A binder for this site has to cover a sheet of hydrophobic and aromatic side chains while also accommodating the charged and polar groups, many of them acidic, in and around it. The target is a DUF1934 domain-containing protein from Leuconostoc, and the binder is a helical miniprotein of 85 residues. Structures and outcomes alike are computed rather than measured, with each shift in binding reflecting how a structure predictor rates that variant's interface.

Target sequence: MPDTEKKIVMIRLKTTVKQNDDTETFEFNIGGELLIKQHAIFLRYTEIIADQSPTQVLFKFEKDAVRLHRVGDSTTKLTFALAQRLPAYYQTPAGQMQLMTDTKMMTVDVDLTQTQGTLALSYQLYAHDTIVGEYDIQLQFADKSSKLN

Starting design: YKNFSSQALFDIAMKAAERAHEYREKGIEDWKEKIAEFLEKYGLAPRTLRYVLRLAALLYAAAYGGTITDDDIERIYRLVLEAMQ

The predicted pose of the binder on its target:
């Protein structure tokens, strides 16, 4: 019996980062897959960046948390849960760095009937007690067959 | 055209920090020039480059306990921008 349903989607990721009153906004569009399982929804795609191994990116949407796993030249594991400070994991061949997330806002809205959804996420990332950045992420996905321009 | 996720920029900044550490441990005097050569390939807009360098300095301190100064950052920044012209 199939336990997994797979859909091809287009993903738009808008990231606003803030450091020392300076802000920068990035938009990132890529094709990927939505995986629908009995107890979880997964969104995955591959990032290609010059001079780096391809990075496999996986978002897992749970009832009260969003998990982000990135695997390429390095491995990143982040967990986001509203109003929680949670350990974050960053590993390279040279070593491991433990970071912390502090999630300020998180809203997930998924419409499986129309194969579309959004994630709005604001968090701070810490190394020790120092903020290395403040992030606002707006992620959207939609069925690739229904998306134009 | 420059579409970078925040995590991709983190990866670039961490690679820059790791390379800076390696060069400085080996006593390489022109480590800033080598970091600039590494970074110029990504075609980062000036504000993005500044952010990445500041992030690299923070990550360098967190990972290795060392300092990349504001003067170091400014030197690398100018080198990358000049190479991209």
């Amino acid at each position: 019996m199939p336990d997994t349903e797979k859909k091809i989607v287009m993903i738009r990721l808008k990231t606003t980062v803030k450091q020392n009153d300076d802000t920068e906004t990035f938009e990132f569009n890529i094709g990927g897959e939505l995986l629908i399982k009995q107890h979880a929804i997964f969104l995955r795609y591959t990032e290609i960046i010059a001079d780096q191994s391809p990075t496999q990116v996986l978002f897992k949407f749970e009832k009260d948390a969003v998990r982000l796993h990135r695997v390429g030249d390095s491995t990143t594991k982040l967990t986001f849960a509203l109003a929680q400070r949670l350990p974050a994991y960053y590993q390279t061949p040279a070593g491991q760095m433990q970071l912390m997330t502090d999630t300020k806002m998180m809203t997930v809205d998924v419409d499986l009937t129309q194969t579309q959804g959004t994630l709005a996420l604001s968090y701070q990332l810490y190394a020790h007690d120092t903020i290395v950045g403040e992030y606002d992420i707006q992620l959207q996905f939609a069925d690739k067959s229904s998306k134009l321009n | 055209y420059k579409n970078f996720s925040s995590q991709a920029l983190f990866d670039i900044a961490m690679k820059a920090a790791e390379r800076a550490h390696e060069y400085r441990e080996k006593g390489i005097e022109d480590w800033k020039e080598k970091i600039a050569e590494f970074l110029e390939k990504y075609g980062l807009a000036p504000r993005t480059l500044r952010y990445v360098l500041r992030l690299a300095a923070l990550l360098y301190a967190a990972a290795y306990g060392g300092t990349i100064t504001d003067d170091d950052i400014e030197r690398i920044y100018r080198l990358v921008l000049e190479a991209m012209q």

The first candidate makes two changes in the binder's third helix, T48R and R54K. Thr48 rests against target Phe26, while Arg54 lies along target Gln19 and forms a salt bridge with Asp22. The result is a predicted gain, and both changes carry forward. Arg48 keeps the Phe26 contact and adds a salt bridge to target Glu24 and a hydrogen bond to the Thr25 backbone, while Lys54 retains only the Asp22 pairing. Arginine's reach toward this acidic strand may explain the gain, though neither change is tested alone here.

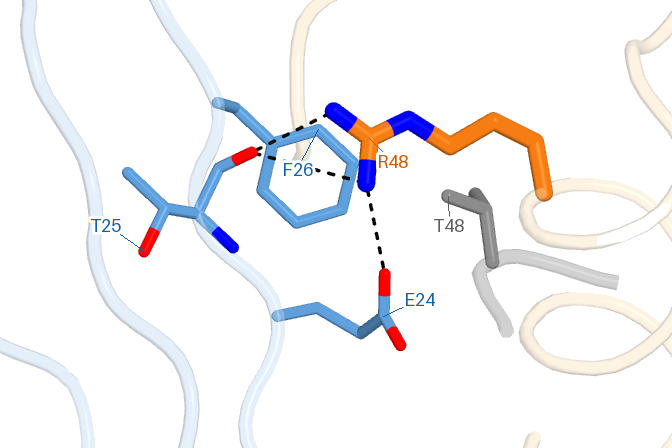
T48R beside target Glu24, Thr25 and Phe26, with the old side chain gray, the new one orange and target residues blue. These views use one predicted model apiece and draw its polar contacts as dashes; the description keeps to bonds found in a majority of the models.

Next come S5N, in the loop before the first helix, and K15R, within that helix. Ser5 touches target Phe28 and hydrogen-bonds to Glu47, and Lys15 engages target Gln52 and Asp73. Predicted binding is about the same, so neither is kept. Asn5 preserves the Glu47 bond, but Arg15 only grazes Asp73, suggesting that the salt bridge there matters little.

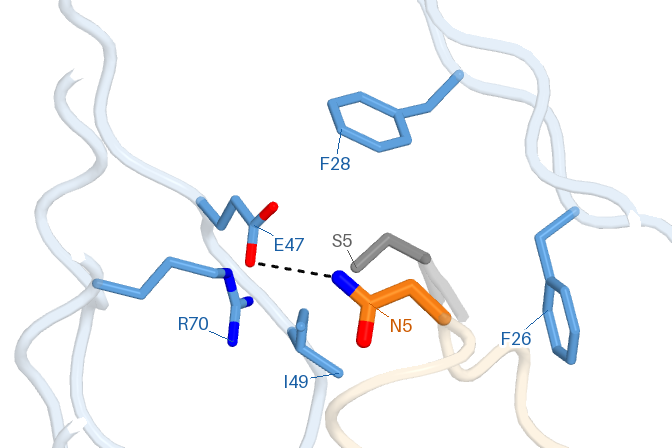
S5N among target Phe26, Phe28, Glu47 and Ile49.

A8Y and L58M alter a first-helix alanine that meets target Ile49 and a third-helix leucine that meets target Gln19. Together they are predicted to be harmful and are dropped. Tyr8 adds contact with target Gln52 and Met58 with Val132, but binder Ser5 and Asp11 lose their links to target Glu47 and Arg70. A bulky ring at position 8 may displace its polar neighbors.

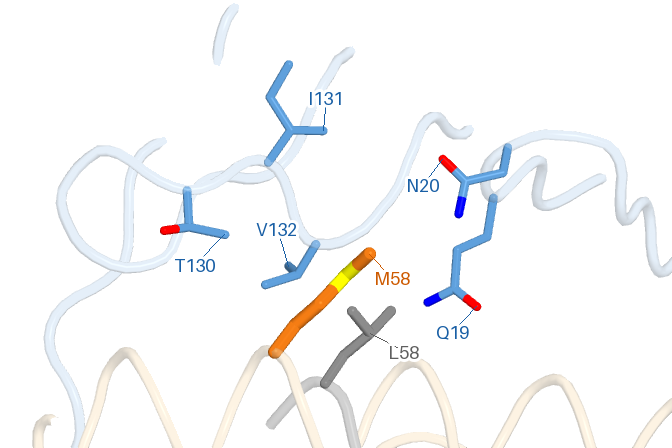
L58M near target Gln19, Thr130 and Val132.

Another candidate pairs K41E, in the second helix, with L59Y, in the third. Lys41 sits against target Asp51, and Leu59 lightly brushes target Met97 and Val132. Predicted binding is far weaker, and the pair is set aside. Glu41 hardly reaches target Ala50, while Tyr59 settles against Met97 and binder Met14 loses its own contact there. Repulsion from Asp51 and crowding around Met97 are both plausible causes.

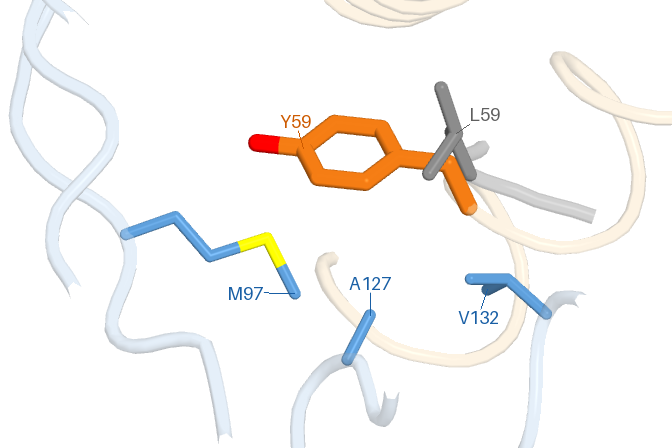
L59Y with target Met97, Ala127 and Val132.

Q7F, K54R and L58I are tried together. Gln7, in the first helix, hydrogen-bonds to target Arg70, Lys54 pairs with target Asp22, and Leu58 touches target Gln19. The combination is predicted to be helpful and becomes the best design so far. Phe7 nestles among target Leu13, Leu68, Arg70 and Ile137, the restored Arg54 keeps the salt bridge, and Ile58 also reaches target Val132. Filling a largely hydrophobic pocket with an aromatic ring is the likeliest benefit, although the three changes share the credit.

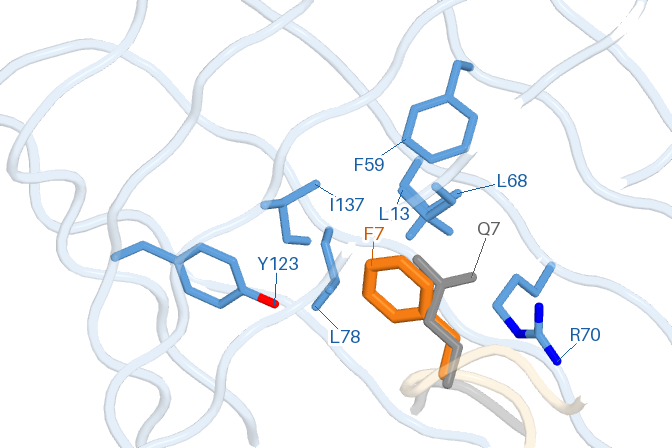
Q7F among target Leu13, Leu68, Arg70, Leu78 and Ile137.

S6F and R47K follow. Ser6, at the start of the first helix, hydrogen-bonds to target Thr15 and touches Phe26, while Arg47, in the third, only skims target Glu24. This is a predicted loss, and neither change stays. Phe6 spreads over target Thr15, Val17, Phe26 and Tyr135, and Lys47 forms a salt bridge with Glu24. The added contacts may fail to repay the lost Thr15 bond, or the ring may be too large for its place.

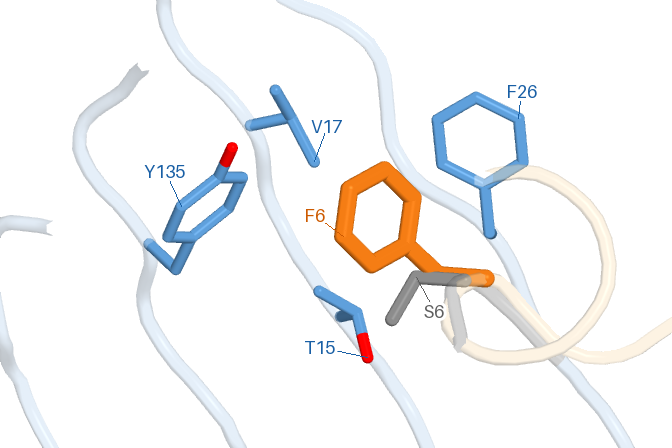
S6F beside target Thr15, Val17, Phe26 and Tyr135.

A8R and Y42L both face one target loop. Ala8 touches its Ile49, and Tyr42, in the binder's second helix, lies against its Ile49 and Ala50 and hydrogen-bonds to its Gln52. Predicted binding weakens, so both are discarded. Arg8 bonds to target Glu47, Gln52 and Thr55 but comes close to the like charge of Arg70, and Leu42 makes only faint contact. Repulsion or a looser hold on the loop could be responsible, as could bulk at position 8, which this candidate shares with A8Y.

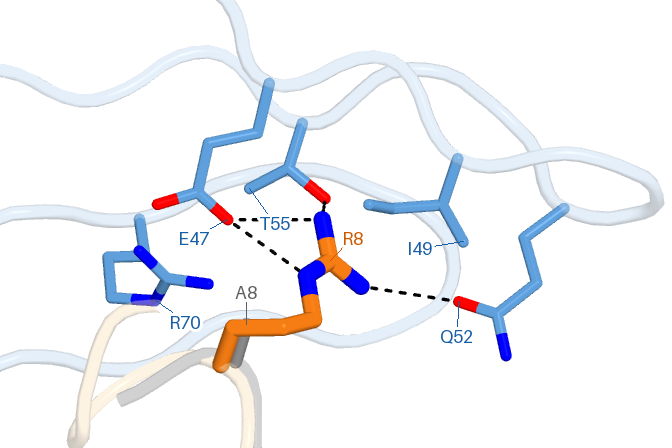
A8R among target Glu47, Ile49, Gln52, Thr55 and Arg70.

F4Y and Y42K involve the same target loop. Phe4, in the binder's opening loop, leans on target Ile49, and Tyr42 has the contacts just described. Predicted binding is stronger, making this the best design so far. Tyr4 keeps the Ile49 contact and hydrogen-bonds to the backbone of target Ala50, while Lys42 bonds to that backbone and to Gln52. The loop seems to reward hydrogen-bond donors, though the two contributions cannot be separated.

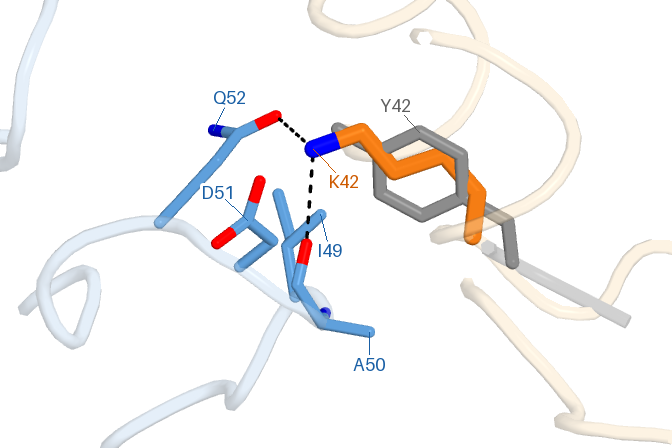
Y42K alongside target Ile49, Ala50, Asp51 and Gln52.

Y4M and S5I change adjacent loop residues. Tyr4 holds target Ile49 and Ala50, and Ser5 touches target Phe28 and bonds to Glu47 through both side chain and backbone. The predicted loss is large, and the pair is rejected. Met4 and Ile5 make only glancing contact with target Phe28 and Phe26 respectively, and binder Asn3 and Ser6 lose hydrogen bonds too. Removing both hydroxyls probably unseats this stretch of the binder.

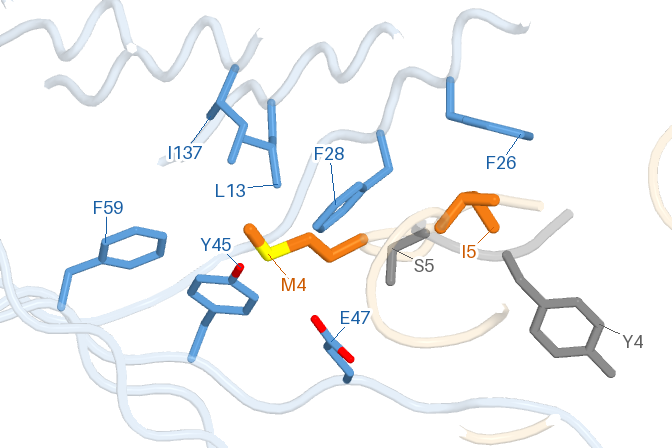
Y4M and S5I near target Phe26, Phe28 and Glu47, with the old binder laid onto the new pose.

In the candidate with K15L and R54K, the outgoing Lys15 touches target Gln52 and bonds to Ser74, and Arg54 pairs with target Asp22. The changes are predicted to be harmless, but bring no gain and are not kept. Leu15 turns to target Thr92, and Lys54 maintains the salt bridge. Either positive residue appears to serve at 54, which points toward T48R as the source of the first candidate's gain.

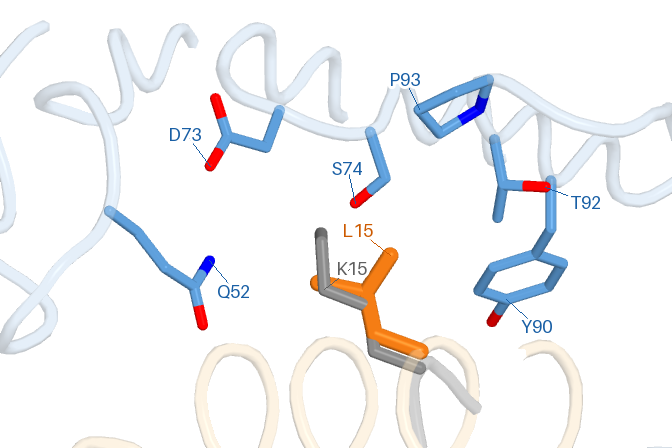
K15L near target Gln52, Ser74, Tyr90 and Thr92.

F38Y and R48Y introduce two tyrosines. Phe38, in the second helix, just reaches target Gln52, while Arg48 engages target Glu24, Thr25 and Phe26. Predicted binding holds level, and the best design so far stands. Tyr38 gains a hydrogen bond to Gln52, and Tyr48 keeps only the Phe26 contact. The effects may cancel, or the arginine's polar bonds may be dispensable in this version of the binder.

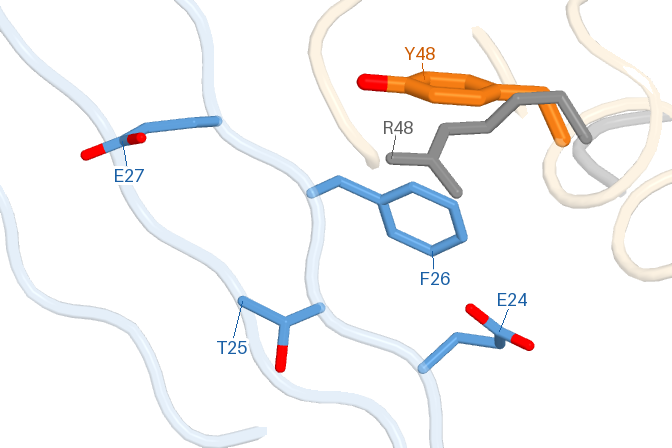
R48Y beside target Glu24, Thr25, Phe26 and Glu27.

K15N, R47Y and A62V come as a set. Lys15 meets target Gln52 and Ser74, Arg47 now pairs with target Glu24, and Ala62, in the third helix, bonds through its backbone to target His128. The predicted effect is neutral, and none is retained. Asn15 has no stable partner and Tyr47 scarcely meets Glu24, while Val62 contacts target Ala127 and Thr130. The lost polar contacts seem either minor or offset by the new packing.

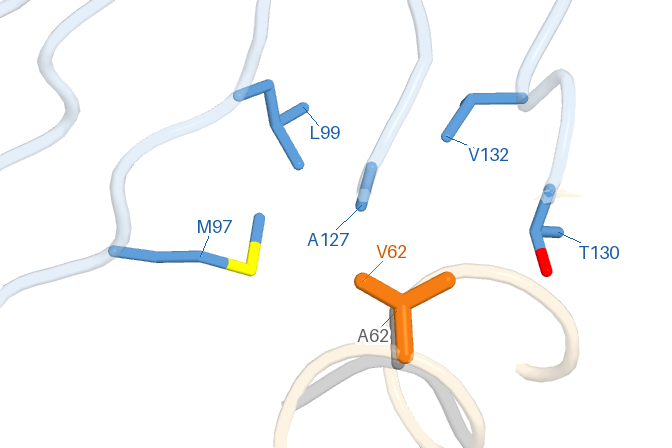
A62V near target Ala127, Thr130 and Val132.

R54Q and A63M replace the arginine paired with target Asp22 and a third-helix alanine touching target Met97. There is neither a predicted gain nor a loss, so both are left behind. Gln54 gives up the salt bridge, and Met63 still meets Met97. Binder Tyr51 and Leu55 pick up contact with target Gln19, which might compensate, but a charge at 54 looks optional.

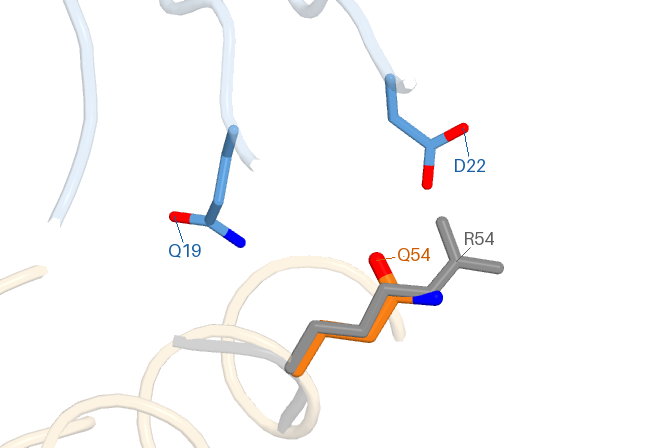
R54Q with target Gln19 and Asp22.

Y4M returns, this time with I58F. Tyr4 holds target Ile49 and Ala50, and Ile58 lies against target Gln19. The pair is predicted to be harmful and is not adopted. Phe58 shifts to target Thr130, Ile131 and Val132, while Met4 again finds no firm contact. Both candidates with Met4 fare worse, which implicates the missing tyrosine without clearing Phe58.

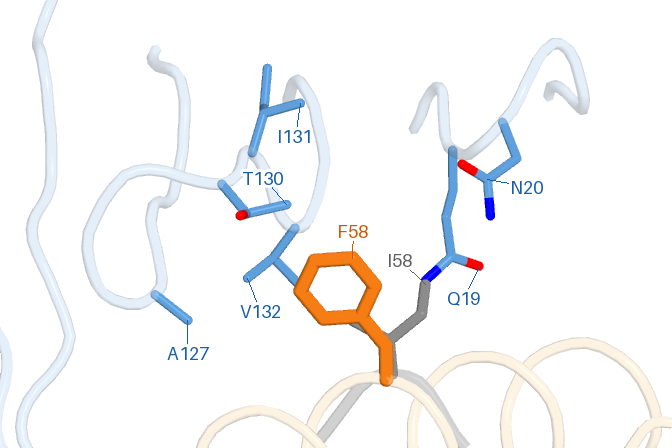
I58F among target Gln19, Thr130, Ile131 and Val132.

K15Q, R47Q and R48T remove three positive charges. Lys15 contacts target Gln52 and Ser74, both arginines pair with target Glu24, and Arg48 also meets Thr25 and Phe26. Predicted binding is essentially unchanged, and the best design so far remains. Gln15 hydrogen-bonds to Gln52, Gln47 does so to Glu24, and Thr48 rests on Phe26. Neutral hydrogen bonds apparently suffice, so any earlier benefit of Arg48 may depend on its surroundings.

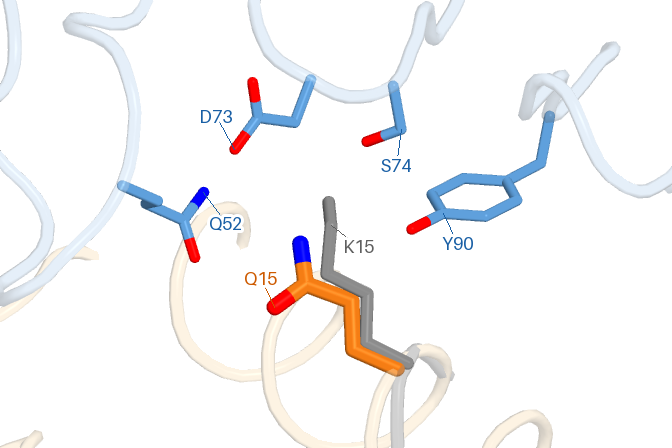
K15Q near target Gln52, Asp73, Ser74 and Tyr90.

R48I and A62R move a positive charge along the third helix. Arg48 spans target Glu24 to Phe26, and the Ala62 backbone bonds to target His128. The exchange is predicted to be harmless, though it is not carried forward. Ile48 still covers Phe26, and Arg62 lies against target Ala127 and Thr130, hydrogen-bonding to the latter. Every residue tried at 48 reaches Phe26, which may explain that position's tolerance.

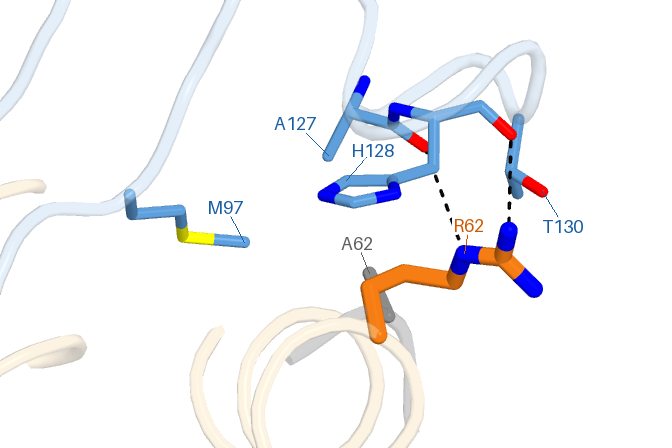
A62R beside target Ala127, His128 and Thr130.

F10Y, D11M and Y51L alter the first and third helices. Phe10 sits among target Tyr90, Leu99 and Leu125, Asp11 hydrogen-bonds to target Gln52, Ser74 and Tyr90, and Tyr51 covers target Val17, Glu24 and Phe26. A large predicted loss follows, and all three are dropped. Tyr10 loses contact with Tyr90, Met11 cannot replace the aspartate's bonds, and Leu51 only brushes the strands. The broken polar network and reduced aromatic packing are both likely causes, in unknown proportion.

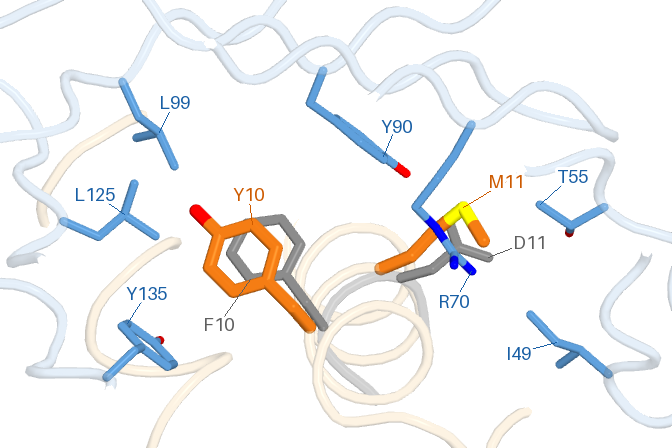
F10Y and D11M among target Arg70, Tyr90, Leu99 and Leu125.

The best design overall is the candidate that adds F4Y and Y42K, which also carries Q7F, T48R and L58I. Its modelled interface is confident, and its predicted binding is far stronger than that of the starting design.

Final design: YKNYSSFALFDIAMKAAERAHEYREKGIEDWKEKIAEFLEKKGLAPRRLRYVLRLAAILYAAAYGGTITDDDIERIYRLVLEAMQ

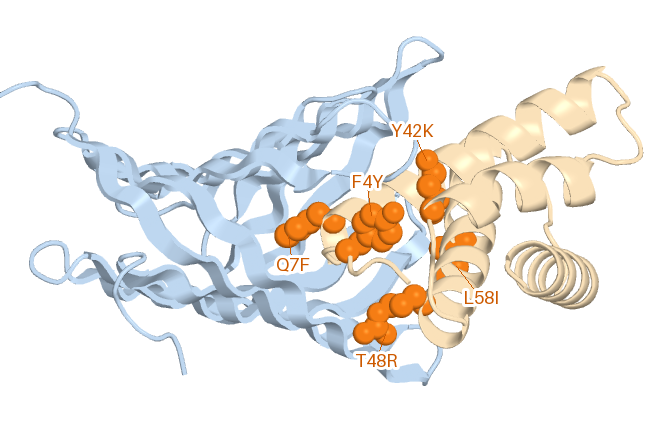
The final complex, with the target pale blue, the binder pale orange and side chains that differ from the start as orange spheres.

The predictions favor a binder that lays aromatic rings on the target's sheet: Phe7 in the pocket around target Leu13, Leu68 and Ile137, Phe10 against target Tyr90, Leu99 and Leu125, and Tyr51 over target Val17 and Phe26. Around these they favor hydrogen-bonding side chains, with Tyr4 and Lys42 holding the target loop at Ala50, Ser5 and Ser6 meeting target Glu47 and Thr15, and Asp11 meeting target Ser74 and Tyr90. These preferences are inferred from changes made in groups.

Binder positions 15, 47, 48, 54 and 62 accept varied side chains, and their individual polar contacts appear replaceable. The predictions argue against bulk at 6 and 8, against trading the polar groups at 4, 5, 11 and 42 for hydrophobic ones, and against combining an acid at 41, near target Asp51, with a large ring at 59.